The target is the N-terminal domain of BppU, a bacterial protein, and its sequence is: MTITEKQLGQARENSTNAVSVYSPGASTNTIIKTIVLCNTSGASATYRLFCDDNGTTYTEVTALAWDVVLPADSVVQIDGFITMNDATGNFAYRSSVANAITITLFGAEIT
The starting binder, a minibinder of 76 residues, is: GYEERRRRYRRLLREFLRDLRQLERFIEEVKRFGITADEAFDLLLDYQAEQLGPGFLKNRRRRRRQFDKVKLPWWQ

Backbone model:
């Protein structure tokens, strides 16, 4: 069993659509430890977070956070213990303002 | 009791989150204190809701299915 701590994914999406930030590799158990969201724009925005354990459904059904306000030039760090073990699964986010919010995921991959 | 196991689990979880390479130790300690898979799920969900807000609890059934599917080698 090998445990690798690393940045799992990062994105700053130029749209207001949800996009995948991380999907586990084959035969990988993942623990998402930390989510950092940074609003780098001069405007207030909201974010949604999704974890679909076996697909790309980014709706209220898979939501972890829904339209949470992140003020202009602000950052939030969310510490958690979000697990994923399926290569078809996706952790995704969206911003209400394009090119506003950078998301960074940190955690461990267990192989 | 529940509150004692809750305090112990949260302490173990925080120690584990400081260094995820301590996974095997975390598993051993959780088992040693008799925390069951059901209790571990409930305690983890409460911890995440504190971080993500009460809306996180809205999807409890889906969270439970995800927890059961992930089954780290230590949940047998």
């Amino acid at each position: 069993m090998t445990i690798t701590e690393k940045q799992l994914g990062q994105a700053r999406e130029n749209s207001t659509n949800a996009v995948s930030v991380y999907s586990p590799g084959a035969s990988t158990n993942t623990i998402i430890k930390t989510i950092v969201l940074c609003n780098t724009s001069g405007a207030s925005a909201t974010y949604r977070l999704f974890c679909d354990d076996n697909g790309t459904t980014y709706t209220e059904v898979t939501a972890l956070a829904w339209d949470v306000v992140l003020p202009a030039d602000s950052v939030v760090q969310i510490d958690g213990f979000i697990t994923m073990n399926d290569a078809t699964g996706n952790f995704a986010y969206r911003s209400s303002v394009a090119n506003a919010i950078t998301i960074t995921l940190f955690g461990a991959e267990i192989t | 009791g529940y509150e004692e196991r809750r305090r112990r689990y949260r302490r173990l979880l925080r120690e584990f989150l400081r260094d995820l390479r301590q996974l095997e130790r975390f598993i051993e300690e959780v088992k040693r204190f008799g925390i069951t898979a059901d209790e571990a799920f409930d305690l983890l969900l409460d911890y995440q809701a504190e971080q993500l807000g009460p809306g996180f609890l809205k999807n409890r059934r889906r969270r439970r299915r995800q927890f059961d599917k992930v089954k780290l080698p230590w949940w047998q």

The site on the target is a mixed surface. Its strands offer greasy side chains such as Ile3 and Ile31, along with Glu5, Lys33 and Thr83. Nearby loops add two acids, Asp52 and Asp53, and an exposed aromatic ring, Phe81. The binder is a bundle of helices joined by short loops, rich in arginine. The structures and the binding outcomes described here are all computed, not measured, so whether any of these designs really binds is unknown. Each candidate is compared with the running best and replaces it only if it is predicted to bind better. The first running best is the starting design, for which the model gives no trustworthy pose on the target.

The first candidate carries two mutations, leucine in place of Phe16 in helix 1 and glutamate in place of Arg63 in helix 5. Applied to this binder, the pair is predicted to be detrimental to binding the target. Leucine gives up an aromatic ring, and glutamate turns a positive charge negative. Neither the old nor the new pose is reliable, so the contacts can't say which change matters. The starting design stays the running best.

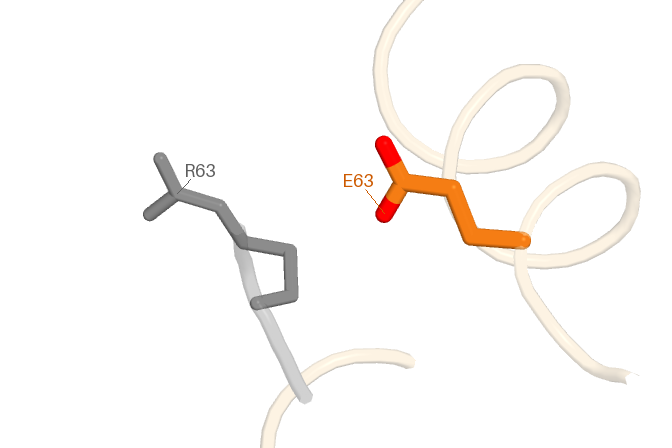
Glutamate (orange) in place of the binder's Arg63 (gray), with the old binder laid onto the new pose; no target residue, which would be blue, is close enough to be drawn. The close-ups each come from a single predicted structure, whose polar contacts are dashed; a bond that most other predictions lack is treated as absent in the text.

The second candidate puts isoleucine in place of Phe16 and histidine in place of Glu24, in helix 2. With the running best as the baseline, this pair is predicted to lower affinity for the target. Phe16 again loses its ring, this time to a branched aliphatic side chain, while Glu24 loses its negative charge. With no dependable pose on either side, the contacts don't explain the result. Nothing is carried forward.

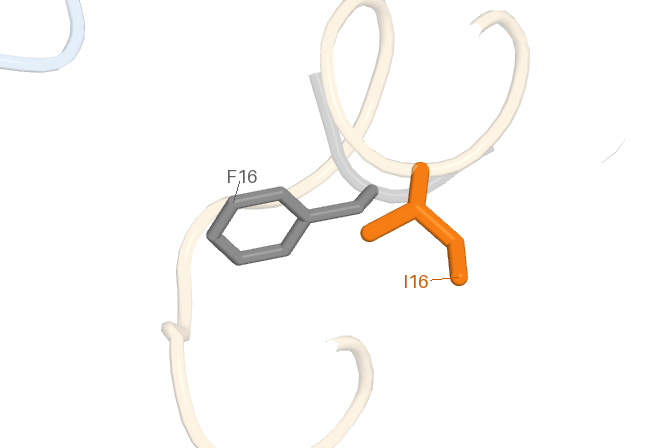
Isoleucine in place of the binder's Phe16, with the old binder laid onto the new pose; no target residue is close enough to be drawn.

The third candidate has a single mutation, histidine in place of Arg18 in helix 1. The histidine variant shows poorer binding in the prediction. Arginine is long and reliably positive; histidine is shorter and mostly neutral at ordinary pH. The loss belongs to this one change, but its cause stays open, because neither version has a pose firm enough to read. Arg18 is kept.

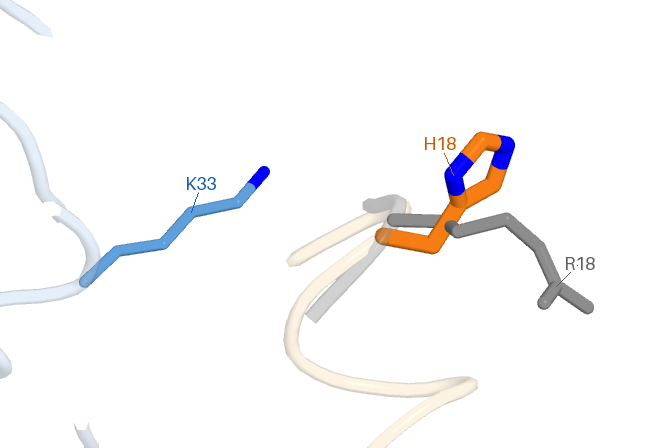
Histidine in place of the binder's Arg18, with Lys33 of the target.

Next come aspartate in place of Glu24 and isoleucine in place of Lys71, in helix 5. Note re this pair: it is predicted to improve affinity for the target by a large margin. The model now settles on a confident pose, in which Asp24 makes no steady contact with the target and Ile71 rests against the target's Phe81 and Thr83. A greasy side chain probably suits that spot better than a charged lysine, though the two mutations were not tested apart. This candidate becomes the running best.

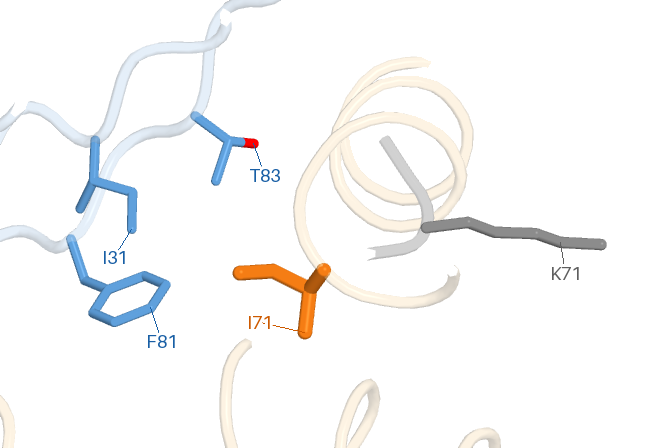
Isoleucine in place of the binder's Lys71, with the old binder laid onto the new pose, near Ile31, Phe81 and Thr83 of the target.

Now glutamate replaces Gln51 in helix 3, and tyrosine replaces Gln66 in helix 5. The likely effect of this pair is that binding gets much weaker. In the running best, Gln51 lies against the target's Asp79, while Gln66 touches Asp53 and Thr83 and its side chain hydrogen-bonds to the backbone of Thr83. With both changed, the confident pose is gone. Glutamate would bring a negative charge towards Asp79, a likely source of repulsion, but the share of each mutation is unknown. The running best stands.

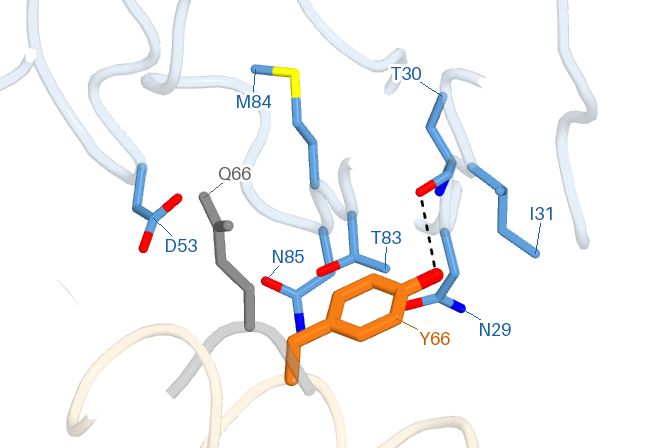
Tyrosine in place of the binder's Gln66, near Asp53, Thr83 and Asn85 of the target.

The sixth candidate combines aspartate in place of Leu17 in helix 1 with lysine in place of Gln48 in helix 3. Outcome of this pair: it is predicted to strongly destabilize the complex with the target. Beforehand, Leu17 hydrogen-bonds through its own backbone to the target's Lys33, and the side chain of Gln48 hydrogen-bonds to the backbone of Phe81. Afterwards no reliable pose remains. Both mutations put a charge where there was none, which may be costly here, but they can't be separated. Neither is kept.

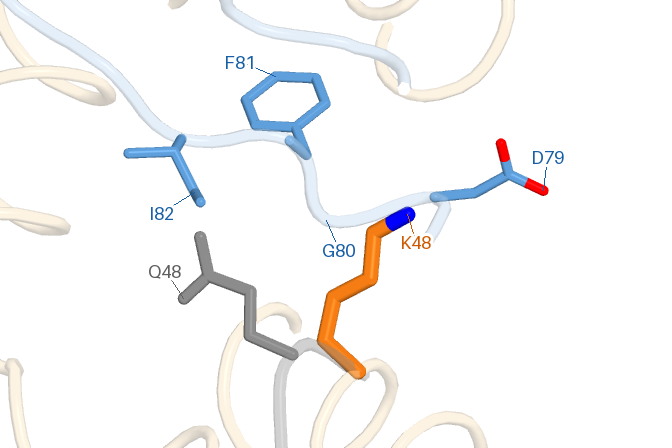
Lysine in place of the binder's Gln48, laid onto the earlier design's pose, near Asp79, Gly80, Phe81 and Ile82 of the target.

In the seventh candidate, tyrosine takes the place of Arg65 and serine the place of Phe67, both in helix 5. Applied to this binder, the pair is predicted to be severely detrimental to binding the target. Arg65 forms a salt bridge with the target's Asp53, which a neutral tyrosine can't replace. Phe67 only grazes Thr83. The confident pose disappears, and the lost charge pairing is a plausible contributor, though not a proven one. The running best is unchanged.

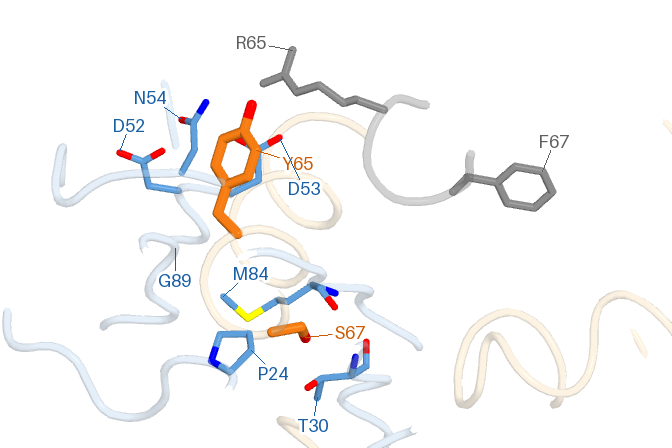
Tyrosine in place of the binder's Arg65 and serine in place of Phe67, laid onto the earlier design's pose, near Asp52, Asp53 and Met84 of the target.

Position 67 is then changed alone, with lysine in place of Phe67. With the running best as the baseline, this mutation is predicted to lower affinity for the target sharply. Phenylalanine has only its slight contact with Thr83 to lose, yet the confident pose goes with it. Swapping an aromatic ring for a charged chain is a drastic change, but so small a contact doesn't account for so large a drop. Phe67 stays.

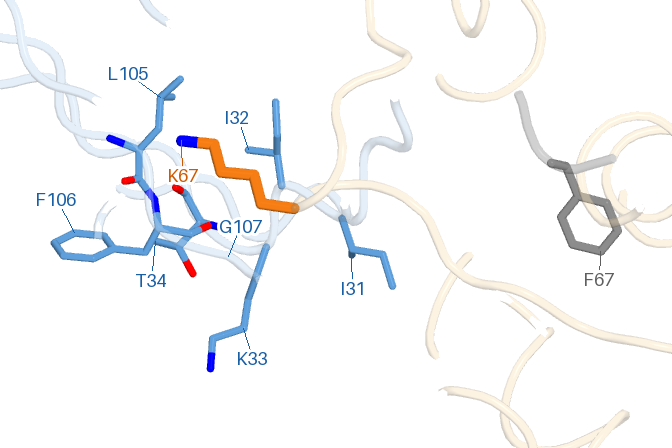
Lysine in place of the binder's Phe67, laid onto the earlier design's pose, near Ile31, Lys33 and Gly107 of the target.

The ninth candidate has alanine in place of Leu20, in the loop after helix 1, and tyrosine in place of Arg62 in helix 5. The double variant shows far poorer binding in the prediction. Leu20 touches the target's Glu5, Lys33, Gly107 and Ala108; the smaller alanine keeps only Glu5 and Lys33, though its backbone gains a hydrogen bond to Glu5. Arg62 has salt bridges with Asp52 and Asp53, and tyrosine merely leans on Asp53. Lost bulk and lost charge could both contribute. The running best holds.

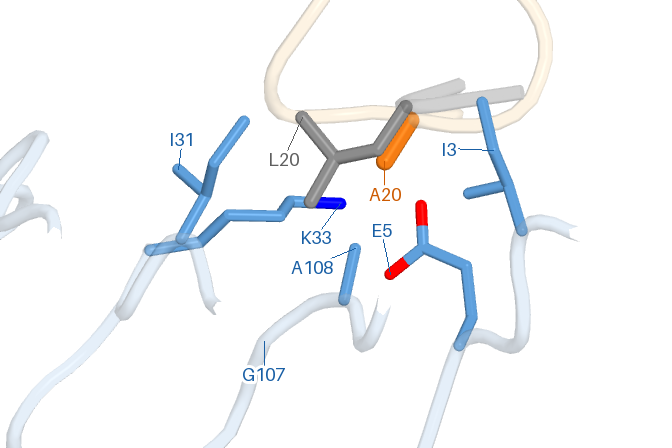
Alanine in place of the binder's Leu20, near Glu5, Lys33, Gly107 and Ala108 of the target.

Next, asparagine replaces Leu20 and leucine replaces Val70 in helix 5. Note re this pair: it is predicted to weaken affinity for the target greatly. Asn20 has only faint contact with Glu5 and Lys33, whereas Leu70 still meets Asn29 and Thr83, just as valine does. The contacts therefore point towards position 20, where a polar side chain probably makes a poor stand-in for a greasy one. The pairing leaves that unproven, and neither mutation is kept.

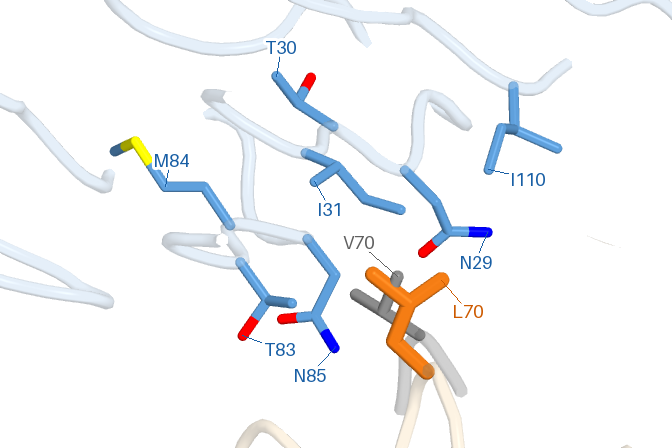
Leucine in place of the binder's Val70, near Asn29, Ile31, Thr83 and Asn85 of the target.

The eleventh candidate puts leucine in place of Tyr47 in helix 3 and phenylalanine in place of Arg65. The likely effect of this pair is that binding gets weaker. Tyr47's side chain hydrogen-bonds to the backbone of the target's Asp79, and Leu47 has no steady contact at all. Phe65 loses the salt bridge to Asp53 and just brushes Asn85. New contacts from Gln66 to Met84 and Asn85 don't make up for this in the prediction. Two polar interactions vanish together, a likely reason for the drop. Both original residues remain.

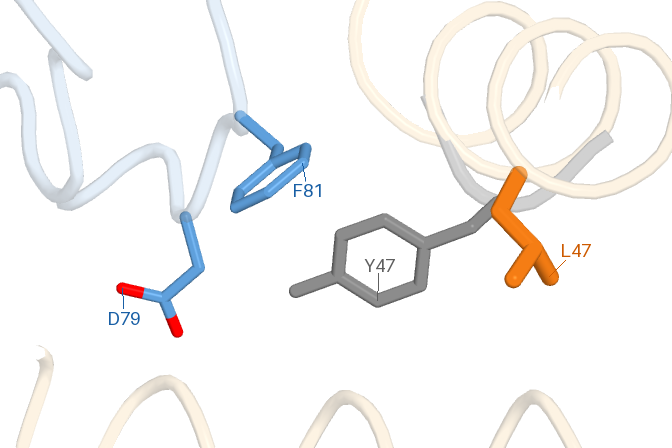
Leucine in place of the binder's Tyr47, near Asp79 and Phe81 of the target.

Leucine in place of Val70 returns, now joined by tyrosine in place of Leu20. Outcome of this pair: it is predicted to destabilize the complex with the target. Tyr20 keeps only Glu5 of leucine's four partners. Leu70 holds on to Asn29 and Thr83 and adds Ile31. Tyrosine's large, partly polar ring seems a poor match for the spot leucine fills, although the two effects remain entangled. The running best keeps Leu20 and Val70.

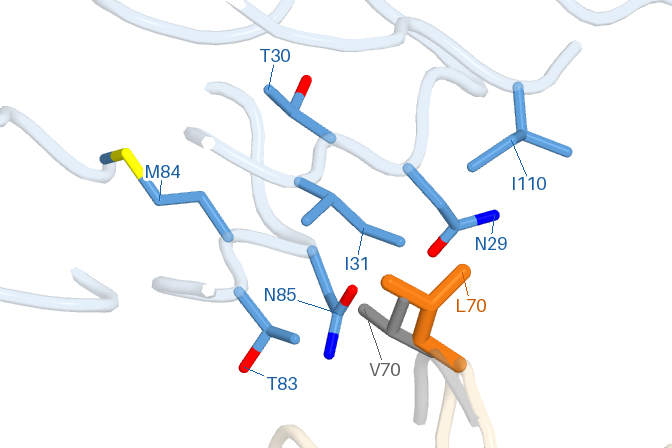
Leucine in place of the binder's Val70, near Asn29, Ile31 and Thr83 of the target, here in the candidate with Tyr20.

The thirteenth candidate makes two conservative changes, isoleucine in place of Leu17 and glutamate in place of Asp19, in the loop. Applied to this binder, the pair is predicted to be detrimental to binding the target. Ile17 touches Lys33 and Asp79, but the backbone hydrogen bond from position 17 to Lys33 is gone. Glu19, like Asp19, sits near the target's Glu5, negative beside negative. Neighbouring Leu20 also loses its contacts with Glu5, Lys33 and Gly107, which may be where the cost lies. The pair is dropped.

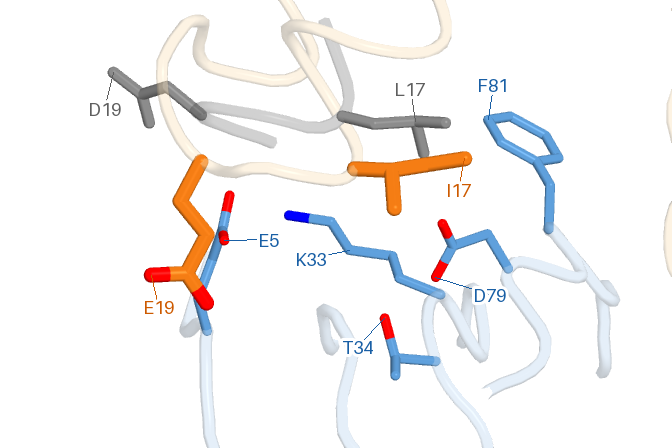
Isoleucine in place of the binder's Leu17 and glutamate in place of Asp19, near Glu5, Lys33 and Asp79 of the target.

In the next candidate, glutamine replaces Arg62 and histidine replaces Val70. With the running best as the baseline, the pair is predicted to lower affinity for the target by a wide margin. Arg62 gives up its positive charge opposite Asp52 and Asp53, and Val70 trades a greasy side chain for a polar ring where it had met Asn29 and Thr83. No dependable pose survives. Losing the charge pairing is a reasonable suspect, but the test doesn't isolate it. The running best stays.

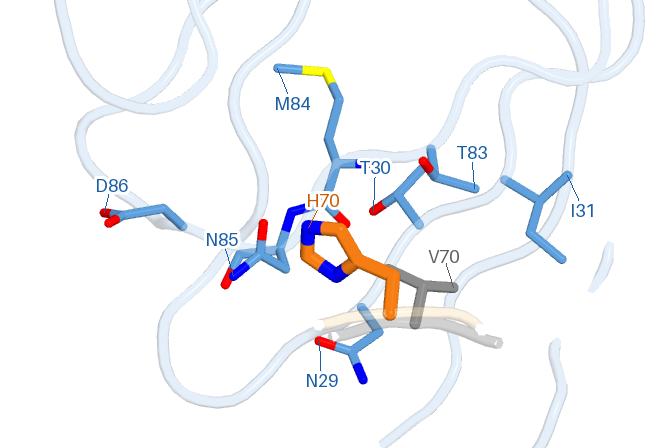
Histidine in place of the binder's Val70, laid onto the earlier design's pose, near Asn29, Ile31 and Thr83 of the target.

Position 67 comes up once more by itself, with asparagine in place of Phe67. The asparagine variant shows much poorer binding in the prediction. As with lysine, a polar side chain replaces the ring and the confident pose is lost. The faint touch on Thr83 is again too little to explain the size of the effect. Phe67 is retained.

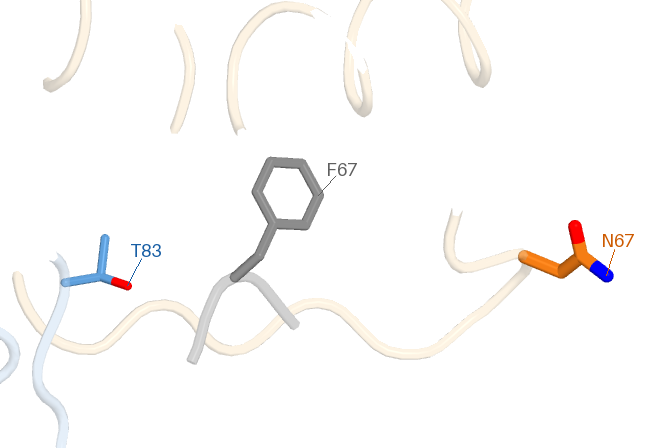
Asparagine in place of the binder's Phe67, laid onto the earlier design's pose, near Thr83 of the target.

A lone mutation follows, valine in place of Leu20. Note re this change: it is predicted to weaken affinity for the target. Valine still reaches Glu5, Lys33 and Ala108, but not Gly107. Elsewhere, Gln66 gains hydrogen bonds to Asn85 while Gln51 lets go of Asp79. Valine is greasy but shorter than leucine, so reduced reach is a likely cause. Leu20 remains in the running best.

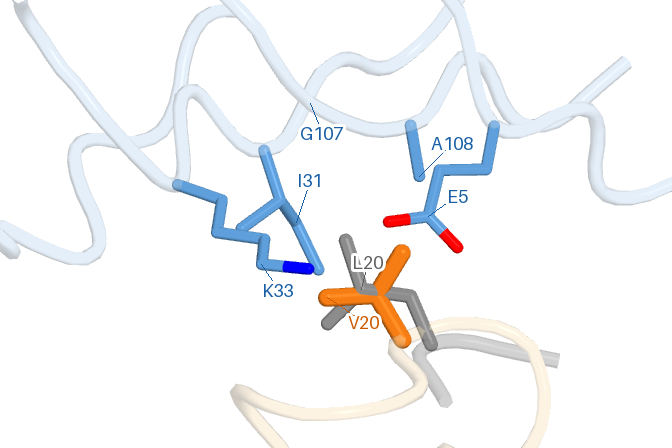
Valine in place of the binder's Leu20, near Glu5, Lys33, Gly107 and Ala108 of the target.

The seventeenth candidate has methionine in place of Leu20 and asparagine in place of Gly55, in helix 4. The likely effect of this pair is that binding gets stronger. Met20 keeps all of leucine's contacts and adds Ile31, and its backbone hydrogen-bonds to Glu5. Asn55 lightly touches Ala63 and Leu64, where glycine had no steady contact. Methionine's long, greasy side chain probably suits the site, though Asn55 may share the credit. Both mutations are carried forward.

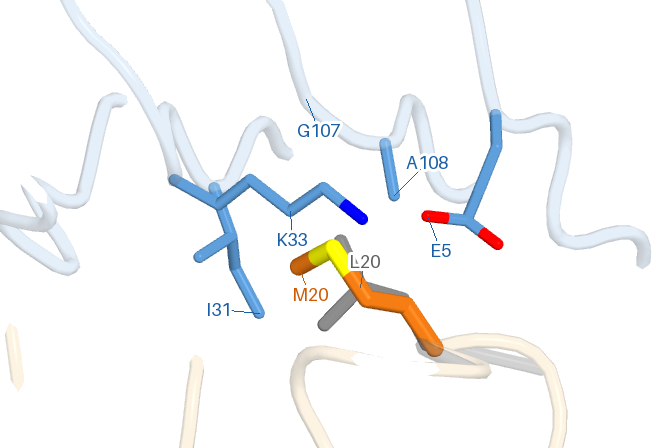
Methionine in place of the binder's Leu20, near Glu5, Ile31, Lys33 and Ala108 of the target.

Then serine takes the place of Leu44 in helix 3, alone. Outcome of this mutation: it is predicted to stabilize the complex with the target. Ser44 still rests against Phe81, as leucine did. Around it, Tyr47 and Gln48 now touch Gly80, and Gln48's side chain hydrogen-bonds to the backbone of Ile82, while Tyr47 loses its hydrogen bond to Asp79 and Leu52 its contact with Ile82. A smaller side chain may let the neighbours resettle, but the mixed contacts don't settle the matter. Ser44 joins the running best.

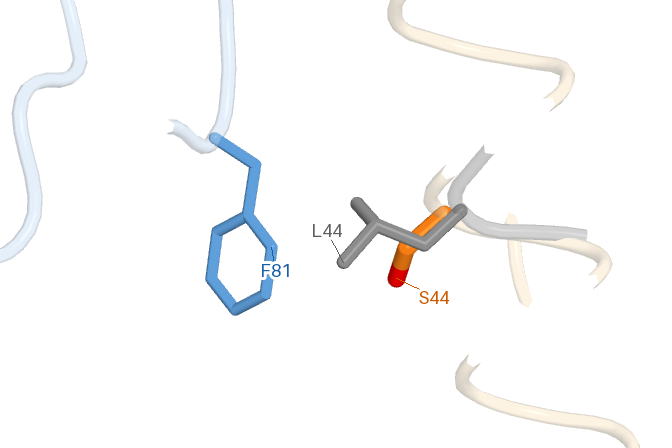
Serine in place of the binder's Leu44, near Phe81 of the target.

The last candidate returns leucine in place of Met20 and puts tyrosine in place of Trp74, near the end of helix 5. Applied to this binder, the pair is predicted to be highly detrimental to binding the target. Leu20 keeps every contact Met20 makes, including the backbone hydrogen bond to Glu5. Trp74 touches the target's Met1 and Ile3, and Tyr74 reaches only Met1. The smaller, more polar ring is therefore the likelier culprit, though not an isolated one. Met20 and Trp74 stay.

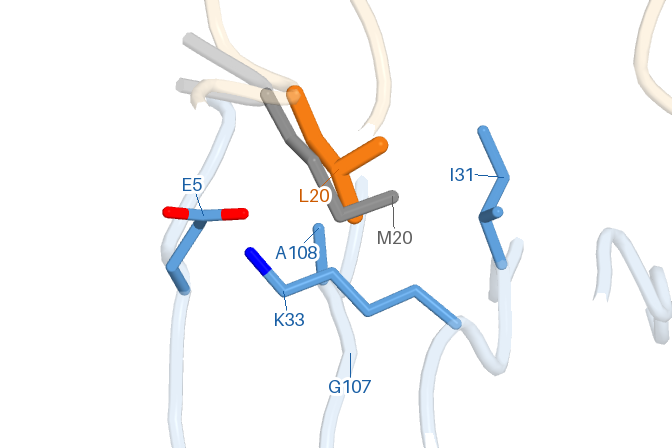
Leucine in place of the binder's Met20, near Glu5, Ile31, Lys33 and Ala108 of the target.

The overall best is thus the candidate that gained Ser44. It carries Met20, Asp24, Ser44, Asn55 and Ile71, and is predicted to bind far better than the starting design. Its sequence is: GYEERRRRYRRLLREFLRDMRQLDRFIEEVKRFGITADEAFDLSLDYQAEQLGPNFLKNRRRRRRQFDKVILPWWQ

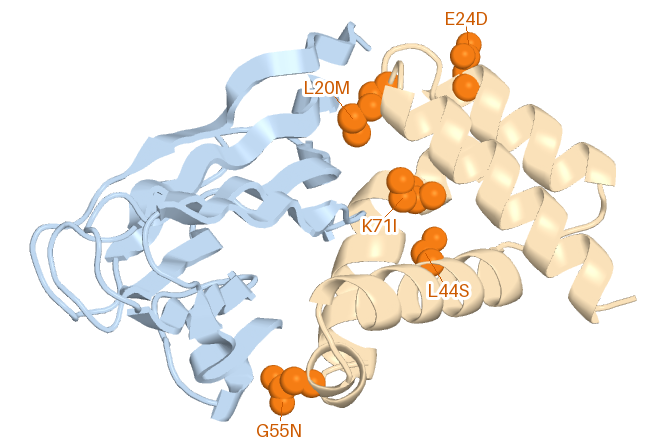
The whole final complex, with the target in pale blue, the binder in pale orange, and the side chains that differ from the start as orange spheres.

What does this target want from a binder? The predictions favor a greasy side chain with some reach at position 20, against Ile31, Lys33 and Ala108. Methionine and leucine serve there, valine alone falls short, and alanine, asparagine and tyrosine all fare worse in company with other mutations. Position 71 appears to want a greasy residue against Phe81 and Thr83, and Trp74 looks worth keeping for Met1 and Ile3, though both lessons come from paired changes.

Opposite Asp52 and Asp53, the predictions favor positive charge. Arg62 and Arg65 form salt bridges there, and every neutral replacement tried comes with a loss, always alongside another mutation. In helix 3, the neutral, polar Gln48 and Gln51 sit well by Phe81 and Asp79, and Ser44 shows that a small side chain can do better than a larger greasy one.

Phe67 is best left alone: lysine and asparagine each fail there in the predictions without any partner to blame, even though its contact with the target is slight. What to avoid, then, is trimming or polarizing position 20, neutralizing the arginines that face the acids, and adding negative charge near Asp79.